# Reading a Binder Interface: A Minibinder on a Nostoc Restriction Endonuclease

The target is a type I restriction endonuclease from an unclassified Nostoc; the chain shown may be one domain of it. The binder is an 84-residue minibinder.

Target sequence: MLENAPLLEEAVKLVVLSPLLDLADFYRHPFYITTEEGVEISEEVIIDDEVNTEETKEIIKGKIDVLVLQNQLWLLIIESKRSSFSLAKAIPQALTYMLANPHPENPAYSLVMNGEDFQFMKLIKQDKPMYALSDRFTLYRRENELYKVLDILKKIGQVIS

Starting binder sequence: MEDYKIEMYEFETVDDDGELYYIYVIRIYDKDDDKKDKKKIISVAALLFDSKGNLLDITLARVKKKDAEKYSKLFLEIYKKEVQ

In silico complex, binder last:
Amino acid sequence: MLENAPLLEEAVKLVVLSPLLDLADFYRHPFYITTEEGVEISEEVIIDDEVNTEETKEIIKGKIDVLVLQNQLWLLIIESKRSSFSLAKAIPQALTYMLANPHPENPAYSLVMNGEDFQFMKLIKQDKPMYALSDRFTLYRRENELYKVLDILKKIGQVIS
Amino acid sequence: MEDYKIEMYEFETVDDDGELYYIYVIRIYDKDDDKKDKKKIISVAALLFDSKGNLLDITLARVKKKDAEKYSKLFLEIYKKEVQ
């Protein structure tokens, strides 16, 4: 049983993502996993001290690691020293990967995650591409939310296999 | 002088605080491969703007780190031409 420790850099992949992929059966034939080169991200955060009322700027650094299933599901993992990066930071990256796919007839999906939250994306390729976002799912709510993530992963697996 | 075809797609997103952002995805592909059945995509980028029109970030797909600055400048020039 893991204690309530913060999810540090690289821990999200080992503690959260890898078990989900295993439970979804994605480590077995016919599925194959590849990678995309990861990217560094940063965010300028204004820190207000209520006591001093002084404003301080801080640069928070993180990275996005990318795993790819069947060239149809992009798993974007945001990792940082702080687990506060918004999932929205990865949406532009996910769109670039999904729109780089030369097969517009195939549905394309992304799952964006950080240490706490998950959100799925679906790209619909018609005359003009559109995308849809799922509800946001979070780890620290009841098990139902992680089960919902797993259920969606299994459904996507049935579509892309 | 270059014979590339350029496609640009516009998307919107909203962050957790309800702030609106614009995402322009630009796709470059070889004009000679502009046949119905297949396209050879050369590069794709996403440009992220806040609601005031400020460029916040440029995201590149499948570009080596050594080429990132070159491609970021290229995509920004493309965006400016398409908007202007």

Every structure and every outcome here is computed by a structure prediction model; no assay has measured any of them.

## The site and the starting interface

The target offers a helix whose exposed face runs from Pro92 through Gln93, Leu95, Thr96 and Leu99 to Ala100. Beside it lie Pro129, Met130 and Tyr131, with the positive Arg136 at one edge and the negative Glu36 at another.

The binder lays four strands against this surface. On strand 1, Tyr9 and Phe11 cover the target's Leu95, Leu99 and Pro129 to Tyr131. On strand 2, Ile23 and Val25 pack on the helix, while Arg27 hydrogen-bonds to the backbone of Leu99. Strands 3 and 4 supply Val44, Ala46, Thr59 and Ala61. At the rim, binder Asp16 pairs with target Arg136, and binder Arg62 with target Glu36.

Each candidate below changes the best design so far, called the reference.

## Strands 3 and 4 over the helix

The first candidate is A46G + L60K, and predicted affinity rises. Ala46, on strand 3, packs on the target's Pro92; Gly46 instead makes a backbone hydrogen bond to Thr96. On strand 4, Leu60 gives up its backbone bond to Gln93, and Lys60 only grazes Thr96 and Tyr97. Nearby, binder Asp57 gains a hydrogen bond to Gln93. The new polar contacts may outweigh the lost ones, though the two mutations cannot be separated. This design becomes the reference.

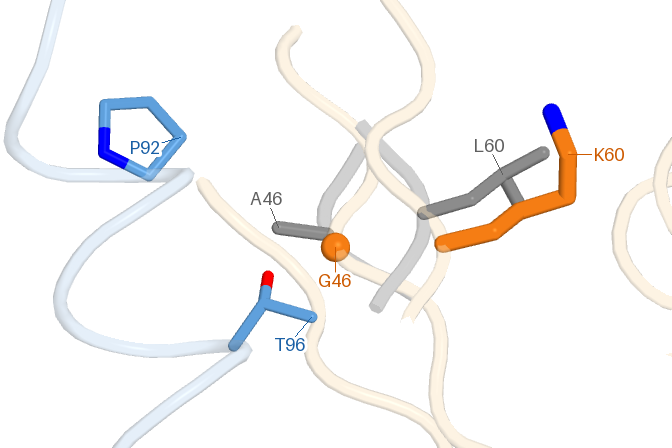
A46G and L60K, with old side chains in gray, new ones in orange, and the target's Pro92 and Thr96 in blue. In every panel, a dashed line is a polar contact in that particular model; a bond that most other predictions lack is treated as absent in the text.

The next candidate, I23L + L48Y, has reduced predicted binding. Ile23 sits on strand 2 against the target's Pro92 and Leu95; Leu23 packs on Tyr131 instead. Leu48, on strand 3, packs on Pro92, whereas Tyr48 makes only light contact with Ile91, Pro92 and Tyr131. The binder also settles in a different pose, perhaps because the bulkier Tyr48 fits poorly, but the pair leaves this open. The reference stays.

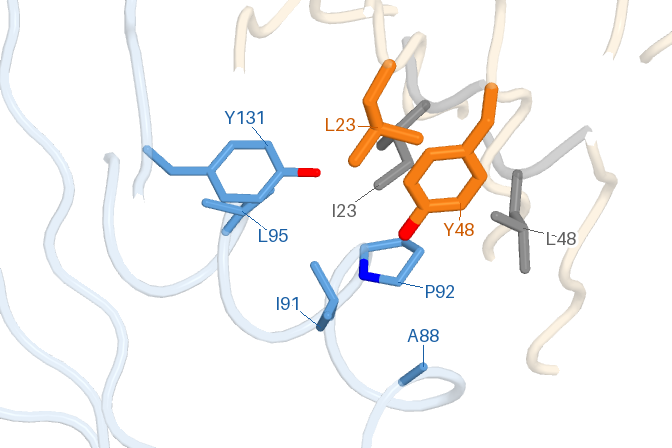
I23L and L48Y beside the target's Ala88, Ile91, Pro92, Leu95 and Tyr131.

## Strand 1 and the Ala61 pocket

Y9F + F11V + R27F + K60R follows, and predicted affinity falls sharply. In the reference, Tyr9 packs on the target's Pro129, Phe11 spans Leu95, Leu99, Pro129, Met130 and Tyr131, and Arg27 both packs on Leu99 and hydrogen-bonds to its backbone. Lys60 adds little. The model finds no reliable placement for the variant, so there are no new contacts to compare. A smaller side chain at 11 and the loss of Arg27's polar group could both contribute, but four mutations moved together. The reference is kept.

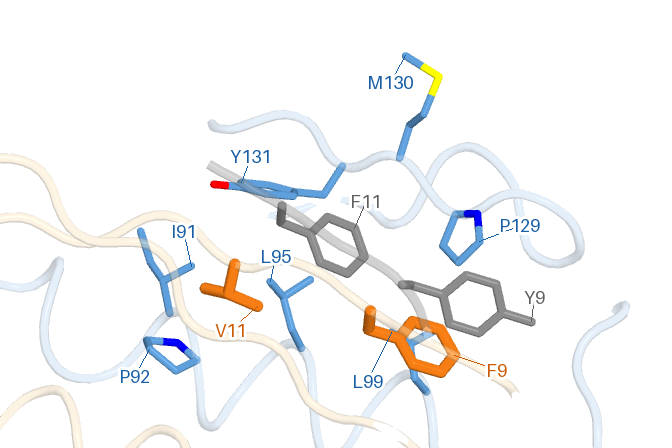
Y9F and F11V, with the variant laid onto the earlier design's pose, near the target's Ile91, Pro92, Leu95, Leu99, Pro129, Met130 and Tyr131.

With A61D, a single mutation on strand 4, predicted binding is reduced. Ala61 packs on the target's Tyr97, and Asp61 still does. The new side chain, however, brings a negative charge close to the target's Glu36, and like charges repel, which probably accounts for the decline. Binder Arg62 also loses its packing on Ala100, while Val25 gains Leu95. The reference does not change.

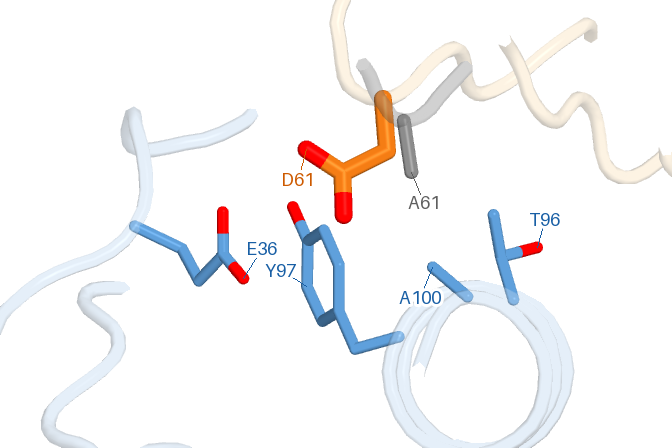
A61D near the target's Glu36, Thr96, Tyr97 and Ala100.

F11Y leaves predicted binding unchanged. Tyr11 keeps its packing on the target's Leu95 and Tyr131 and adds a hydrogen bond to the backbone of Pro129, but it gives up Leu99 and Met130. The neighboring Glu12 loses its backbone bond to Tyr131. Tyrosine is still a large aromatic, so the new polar contact may roughly pay for the lost packing. The reference remains as it was.

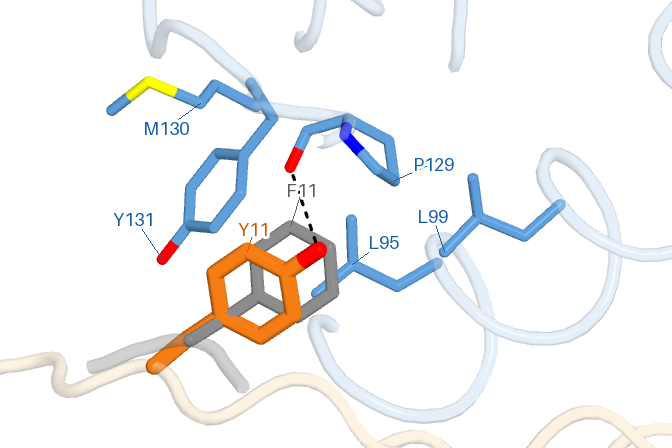
F11Y beside the target's Leu95, Leu99, Pro129, Met130 and Tyr131.

In F11E + L48I, the same strand 1 position changes along with Leu48 on strand 3, and predicted affinity falls by a large margin. Phe11 holds the broad nonpolar patch already described, and Leu48 packs on the target's Pro92. No trustworthy pose emerges for the variant. Placing a charged side chain against a greasy surface is a likely cause, although L48I came with it. The reference carries on.

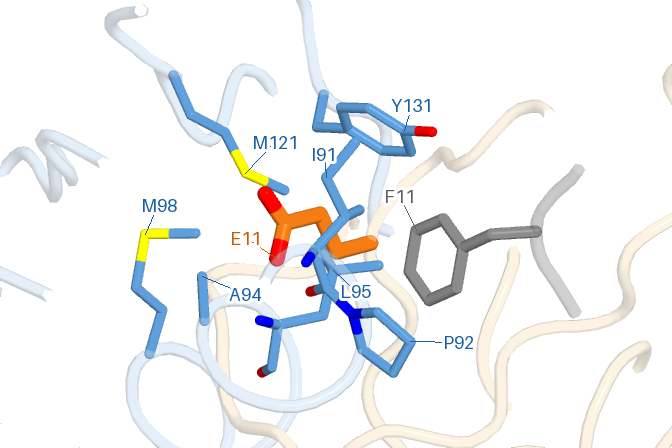
F11E, with the variant laid onto the earlier design's pose, near the target's Ile91, Pro92, Ala94, Leu95, Met98, Met121 and Tyr131.

V25I + A61F also brings a large drop in predicted binding. Val25, on strand 2, packs on the target's Leu99, and Ala61 packs on Tyr97. Both replacements are larger, and the model cannot place the result with confidence. Crowding is a reasonable guess, most of all where phenylalanine replaces alanine, but the pair does not show which mutation matters. The reference is unaltered.

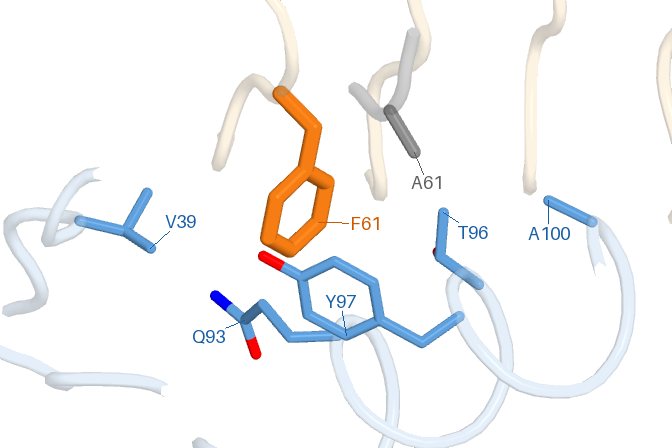
A61F near the target's Val39, Gln93, Thr96, Tyr97 and Ala100.

## The edge of strand 1 and the loop before strand 3

T13S leaves predicted affinity about where it was. Thr13, toward the end of strand 1, hydrogen-bonds to the target's Tyr131; Ser13 packs on Ile91 instead. Both side chains are small and carry a hydroxyl, which fits so mild an effect. The reference is not replaced.

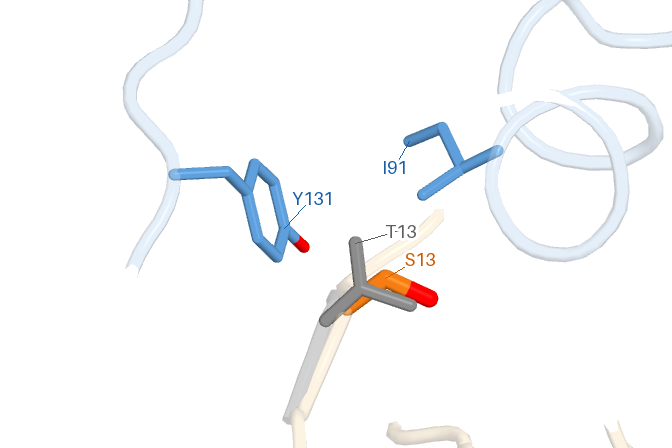
T13S beside the target's Ile91 and Tyr131.

K38P, in the loop before strand 3, gives improved predicted binding. Lys38 has no lasting contact with the target, whereas Pro38 packs on Pro102 and Pro104. Elsewhere, binder Tyr21 gains packing on Lys89 and Thr59 on Tyr97, while Arg62 loses Ala100. A nonpolar side chain probably suits this proline-bearing loop better than a charged one. K38P joins the reference.

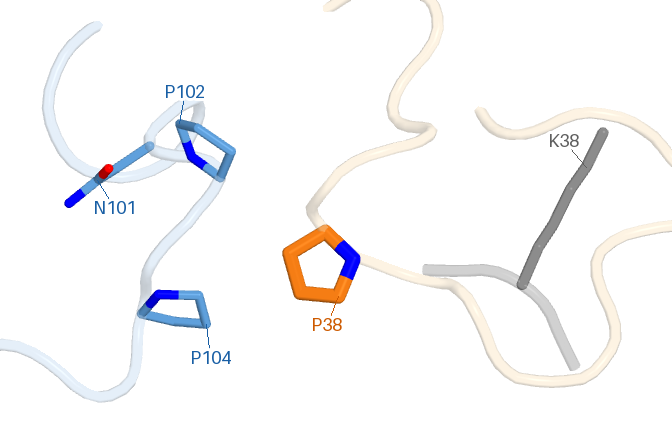
K38P, with the old binder laid onto the new pose, near the target's Asn101, Pro102 and Pro104.

## Outlying positions and the strand faces

For M1N + K5N, predicted binding is unchanged. Met1 lies in the leading loop and Lys5 on strand 1, and neither touches the target steadily before or after. Two packing contacts elsewhere disappear, Tyr21 on the target's Lys89 and Val44 on Thr96, with no visible cost to the prediction. Residues this remote would be expected to matter little. The reference stands.

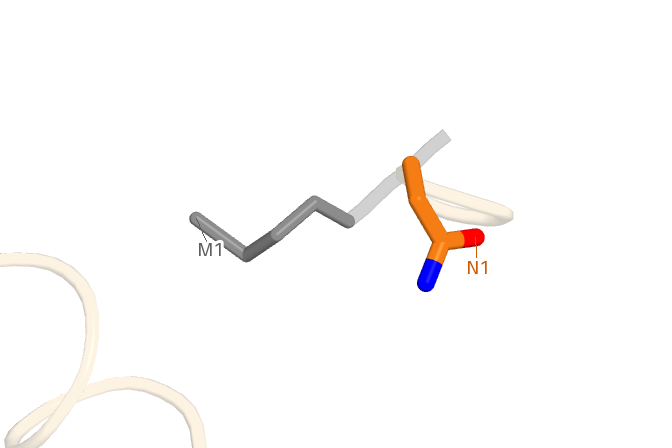
M1N, with the old binder laid onto the new pose; no target residue is close enough to be drawn.

Predicted affinity falls for T13I + T59S + A61V + K65R, and the pose shifts. Ile13 packs on the target's Ile91 and Pro92, where Thr13 had only light contacts. Ser59, on strand 4, keeps the hydrogen bond to Gln93 but loses packing on Thr96 and Tyr97. Val61 reaches Thr96 and Ala100 as well as Tyr97, and residue 65, on the helix, stays clear of the target. The added bulk may push the binder out of register: Ile23 loses Leu95, and Gly46 loses its backbone bond to Thr96. No single mutation can be blamed, and the reference holds.

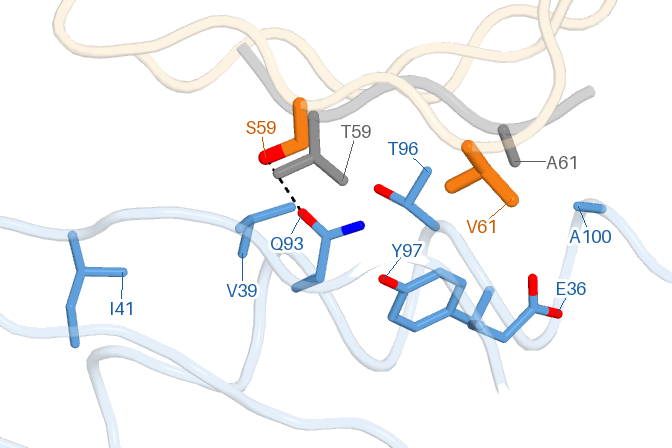
T59S and A61V near the target's Glu36, Val39, Ile41, Gln93, Thr96, Tyr97 and Ala100.

E7K reverses a charge on strand 1, and predicted binding is essentially the same. Neither Glu7 nor Lys7 has a steady target contact. Tyr21 again loses its packing on the target's Lys89. Distance from the target probably explains the indifference. The reference is retained.

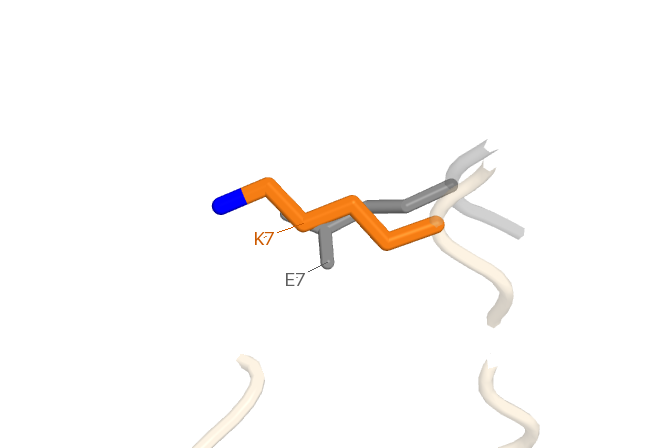
E7K; no target residue is close enough to be drawn.

The candidate E2K + I28L + L48N + Q84N shows improved predicted affinity. Positions 2, 28 and 84 have no steady contact with the target in either version. Asn48 packs on the target's Pro92, just as Leu48 does. Thr13 gains a hydrogen bond to Tyr131 and Arg27 gains packing on Leu99, while Tyr21 loses Lys89 and Val44 loses Thr96. The contacts do not reveal which mutation drives the gain; at most, the polar Asn48 appears compatible with this spot. All four mutations enter the reference.

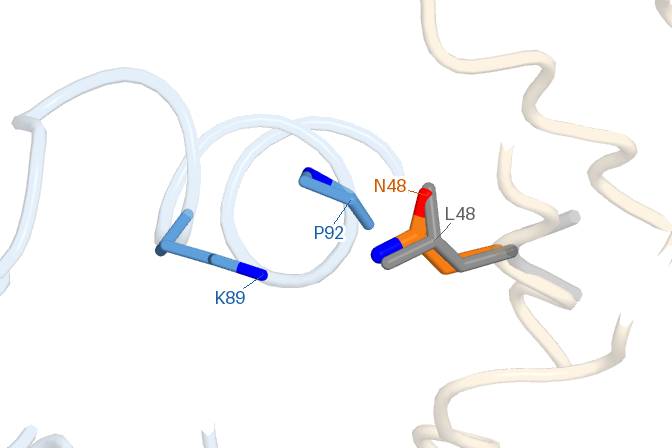
L48N beside the target's Lys89 and Pro92.

## The central contacts and the acidic rim

F11M + A61H sends predicted binding down steeply. Phe11 still covers the target's Leu95, Leu99 and Pro129 to Tyr131, and Ala61 still packs on Tyr97. The variant has no dependable pose. Methionine is nonpolar but lacks an aromatic ring, and histidine is much larger than alanine; either could hurt, and the pair does not tell them apart. The reference survives intact.

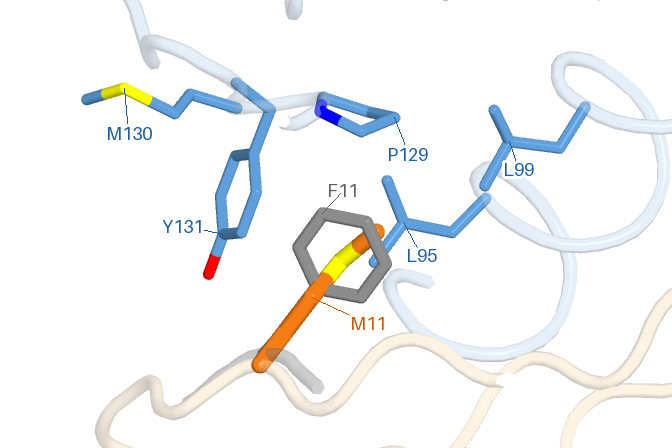
F11M, with the variant laid onto the earlier design's pose, near the target's Leu95, Leu99, Pro129, Met130 and Tyr131.

A45G, on strand 3, makes no real difference to predicted affinity. Alanine and glycine alike only brush the target's Thr96. Around them, Val44 gains Thr96, while Phe11 loses Met130 and Gly46 loses its backbone bond to Thr96. Such a small change in size at a marginal contact would be expected to have little effect. The reference is as before.

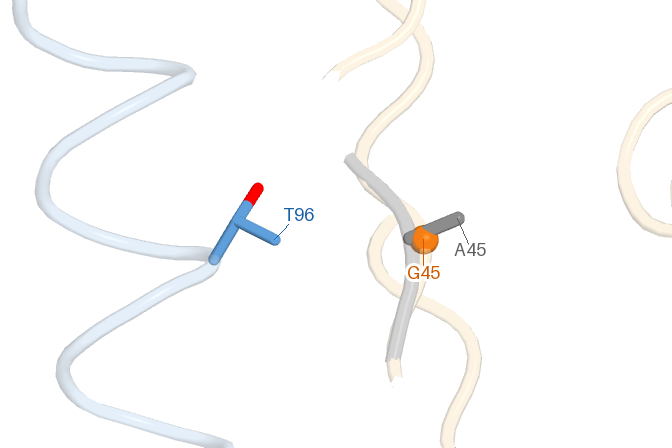
A45G beside the target's Thr96.

E10Y + E12S + D16E + K39E comes with reduced predicted binding. Residue 10 has no steady target contact. Ser12 keeps the backbone hydrogen bond to the target's Tyr131, Glu16 keeps the salt bridge with Arg136 and adds a hydrogen bond to Ser86, and residue 39 packs on Pro102 either way. The one listed loss is Ile23's packing on Leu95, so the contacts explain the decline only in part. The reference is untouched.

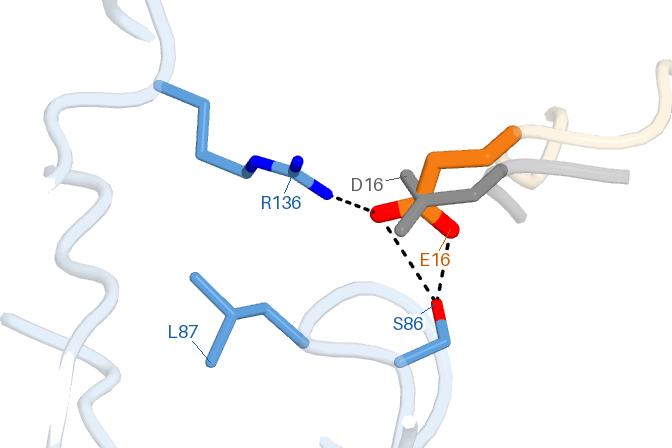
D16E near the target's Ser86, Leu87 and Arg136.

For D15S + V44L, predicted affinity drops a long way. Asp15, on strand 1, skims the target's Ser86 and Ala88, and Ser15 only Ala88. On strand 3, Val44 packs on Ala100, while Leu44 reaches Thr96, Leu99 and Ala100. Despite that extra contact the pose shifts and Ala61 loses Tyr97. The longer leucine may wedge the surfaces apart, though D15S is not excluded. The reference persists.

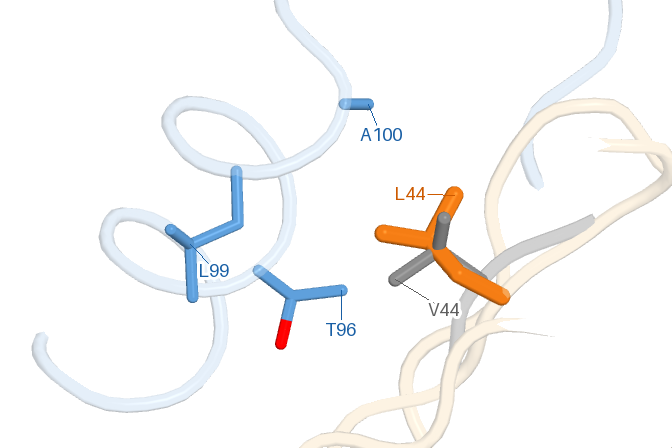
V44L, with the old binder laid onto the new pose, near the target's Thr96, Leu99 and Ala100.

F11S, made alone, causes a severe fall in predicted binding. Ser11 merely grazes the target's Leu95 and Tyr131, losing Phe11's packing on Leu99, Pro129 and Met130. The pose shifts, and the hydrogen bonds from Thr13 to Tyr131 and from Thr59 to Gln93 vanish; Arg27 gains one to Gln126. A small polar side chain cannot fill the space of an aromatic ring, which is probably the main reason. The reference is unchanged.

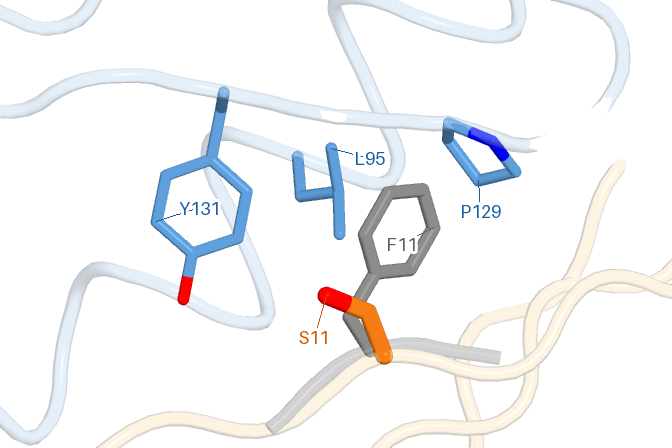
F11S, with the old binder laid onto the new pose, near the target's Leu95, Pro129 and Tyr131.

The overall best design is therefore the one completed by E2K + I28L + L48N + Q84N, which also carries A46G, L60K and K38P. Its predicted binding is far better than the starting design's, and its modelled interface is confident.

Final binder sequence: MKDYKIEMYEFETVDDDGELYYIYVIRLYDKDDDKKDPKKIISVAGLNFDSKGNLLDITKARVKKKDAEKYSKLFLEIYKKEVN

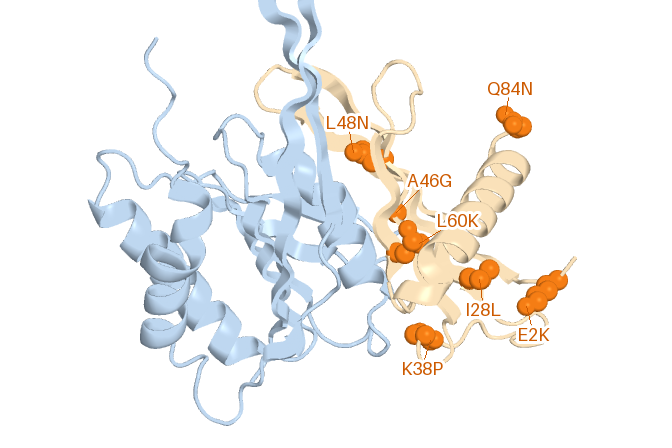
The whole final complex, with the target in pale blue, the binder in pale orange, and the side chains that differ from the start as orange spheres.

## What this target wants from a binder

The predictions favor a large aromatic at binder position 11, set against the target's Leu95, Leu99, Pro129, Met130 and Tyr131. Phenylalanine and tyrosine perform alike, and serine alone is very costly. Valine, glutamate and methionine appear only in combinations that fall far, which agrees but does not prove the point.

Around that anchor, side chains should stay modest in size. Alanine at 61 suits the space by Tyr97: aspartate alone is worse, probably because of Glu36, and the larger valine, phenylalanine and histidine occur only in losing combinations. Valine at 44 looks preferable to leucine, with the same caution. Ile23 and Val25 supply nonpolar packing on the helix, and their replacements were never tested alone.

Polar groups belong where the target can answer them. In the final model, Asp57 and Thr59 hydrogen-bond to Gln93, Gly46 bonds through its backbone to Thr96, and Arg27 bonds to the backbone of Leu99. At the rim, an acid at 16 faces Arg136, and Lys65 pairs with Glu37. Position 13 accepts threonine or serine.

Proline at 38 is the clearest single gain, resting on Pro102 and Pro104. Asparagine at 48 and the pair Gly46 and Lys60 belong to improved designs, but their separate contributions are unknown. Positions 1, 5 and 7 lie away from the target and tolerate change.

What to avoid, on these predictions, is a small or charged residue at 11, added bulk or negative charge at 61, and the assumption that more contacts mean stronger binding: Leu44 touches more of the target than Val44, yet its design is predicted to bind far less well.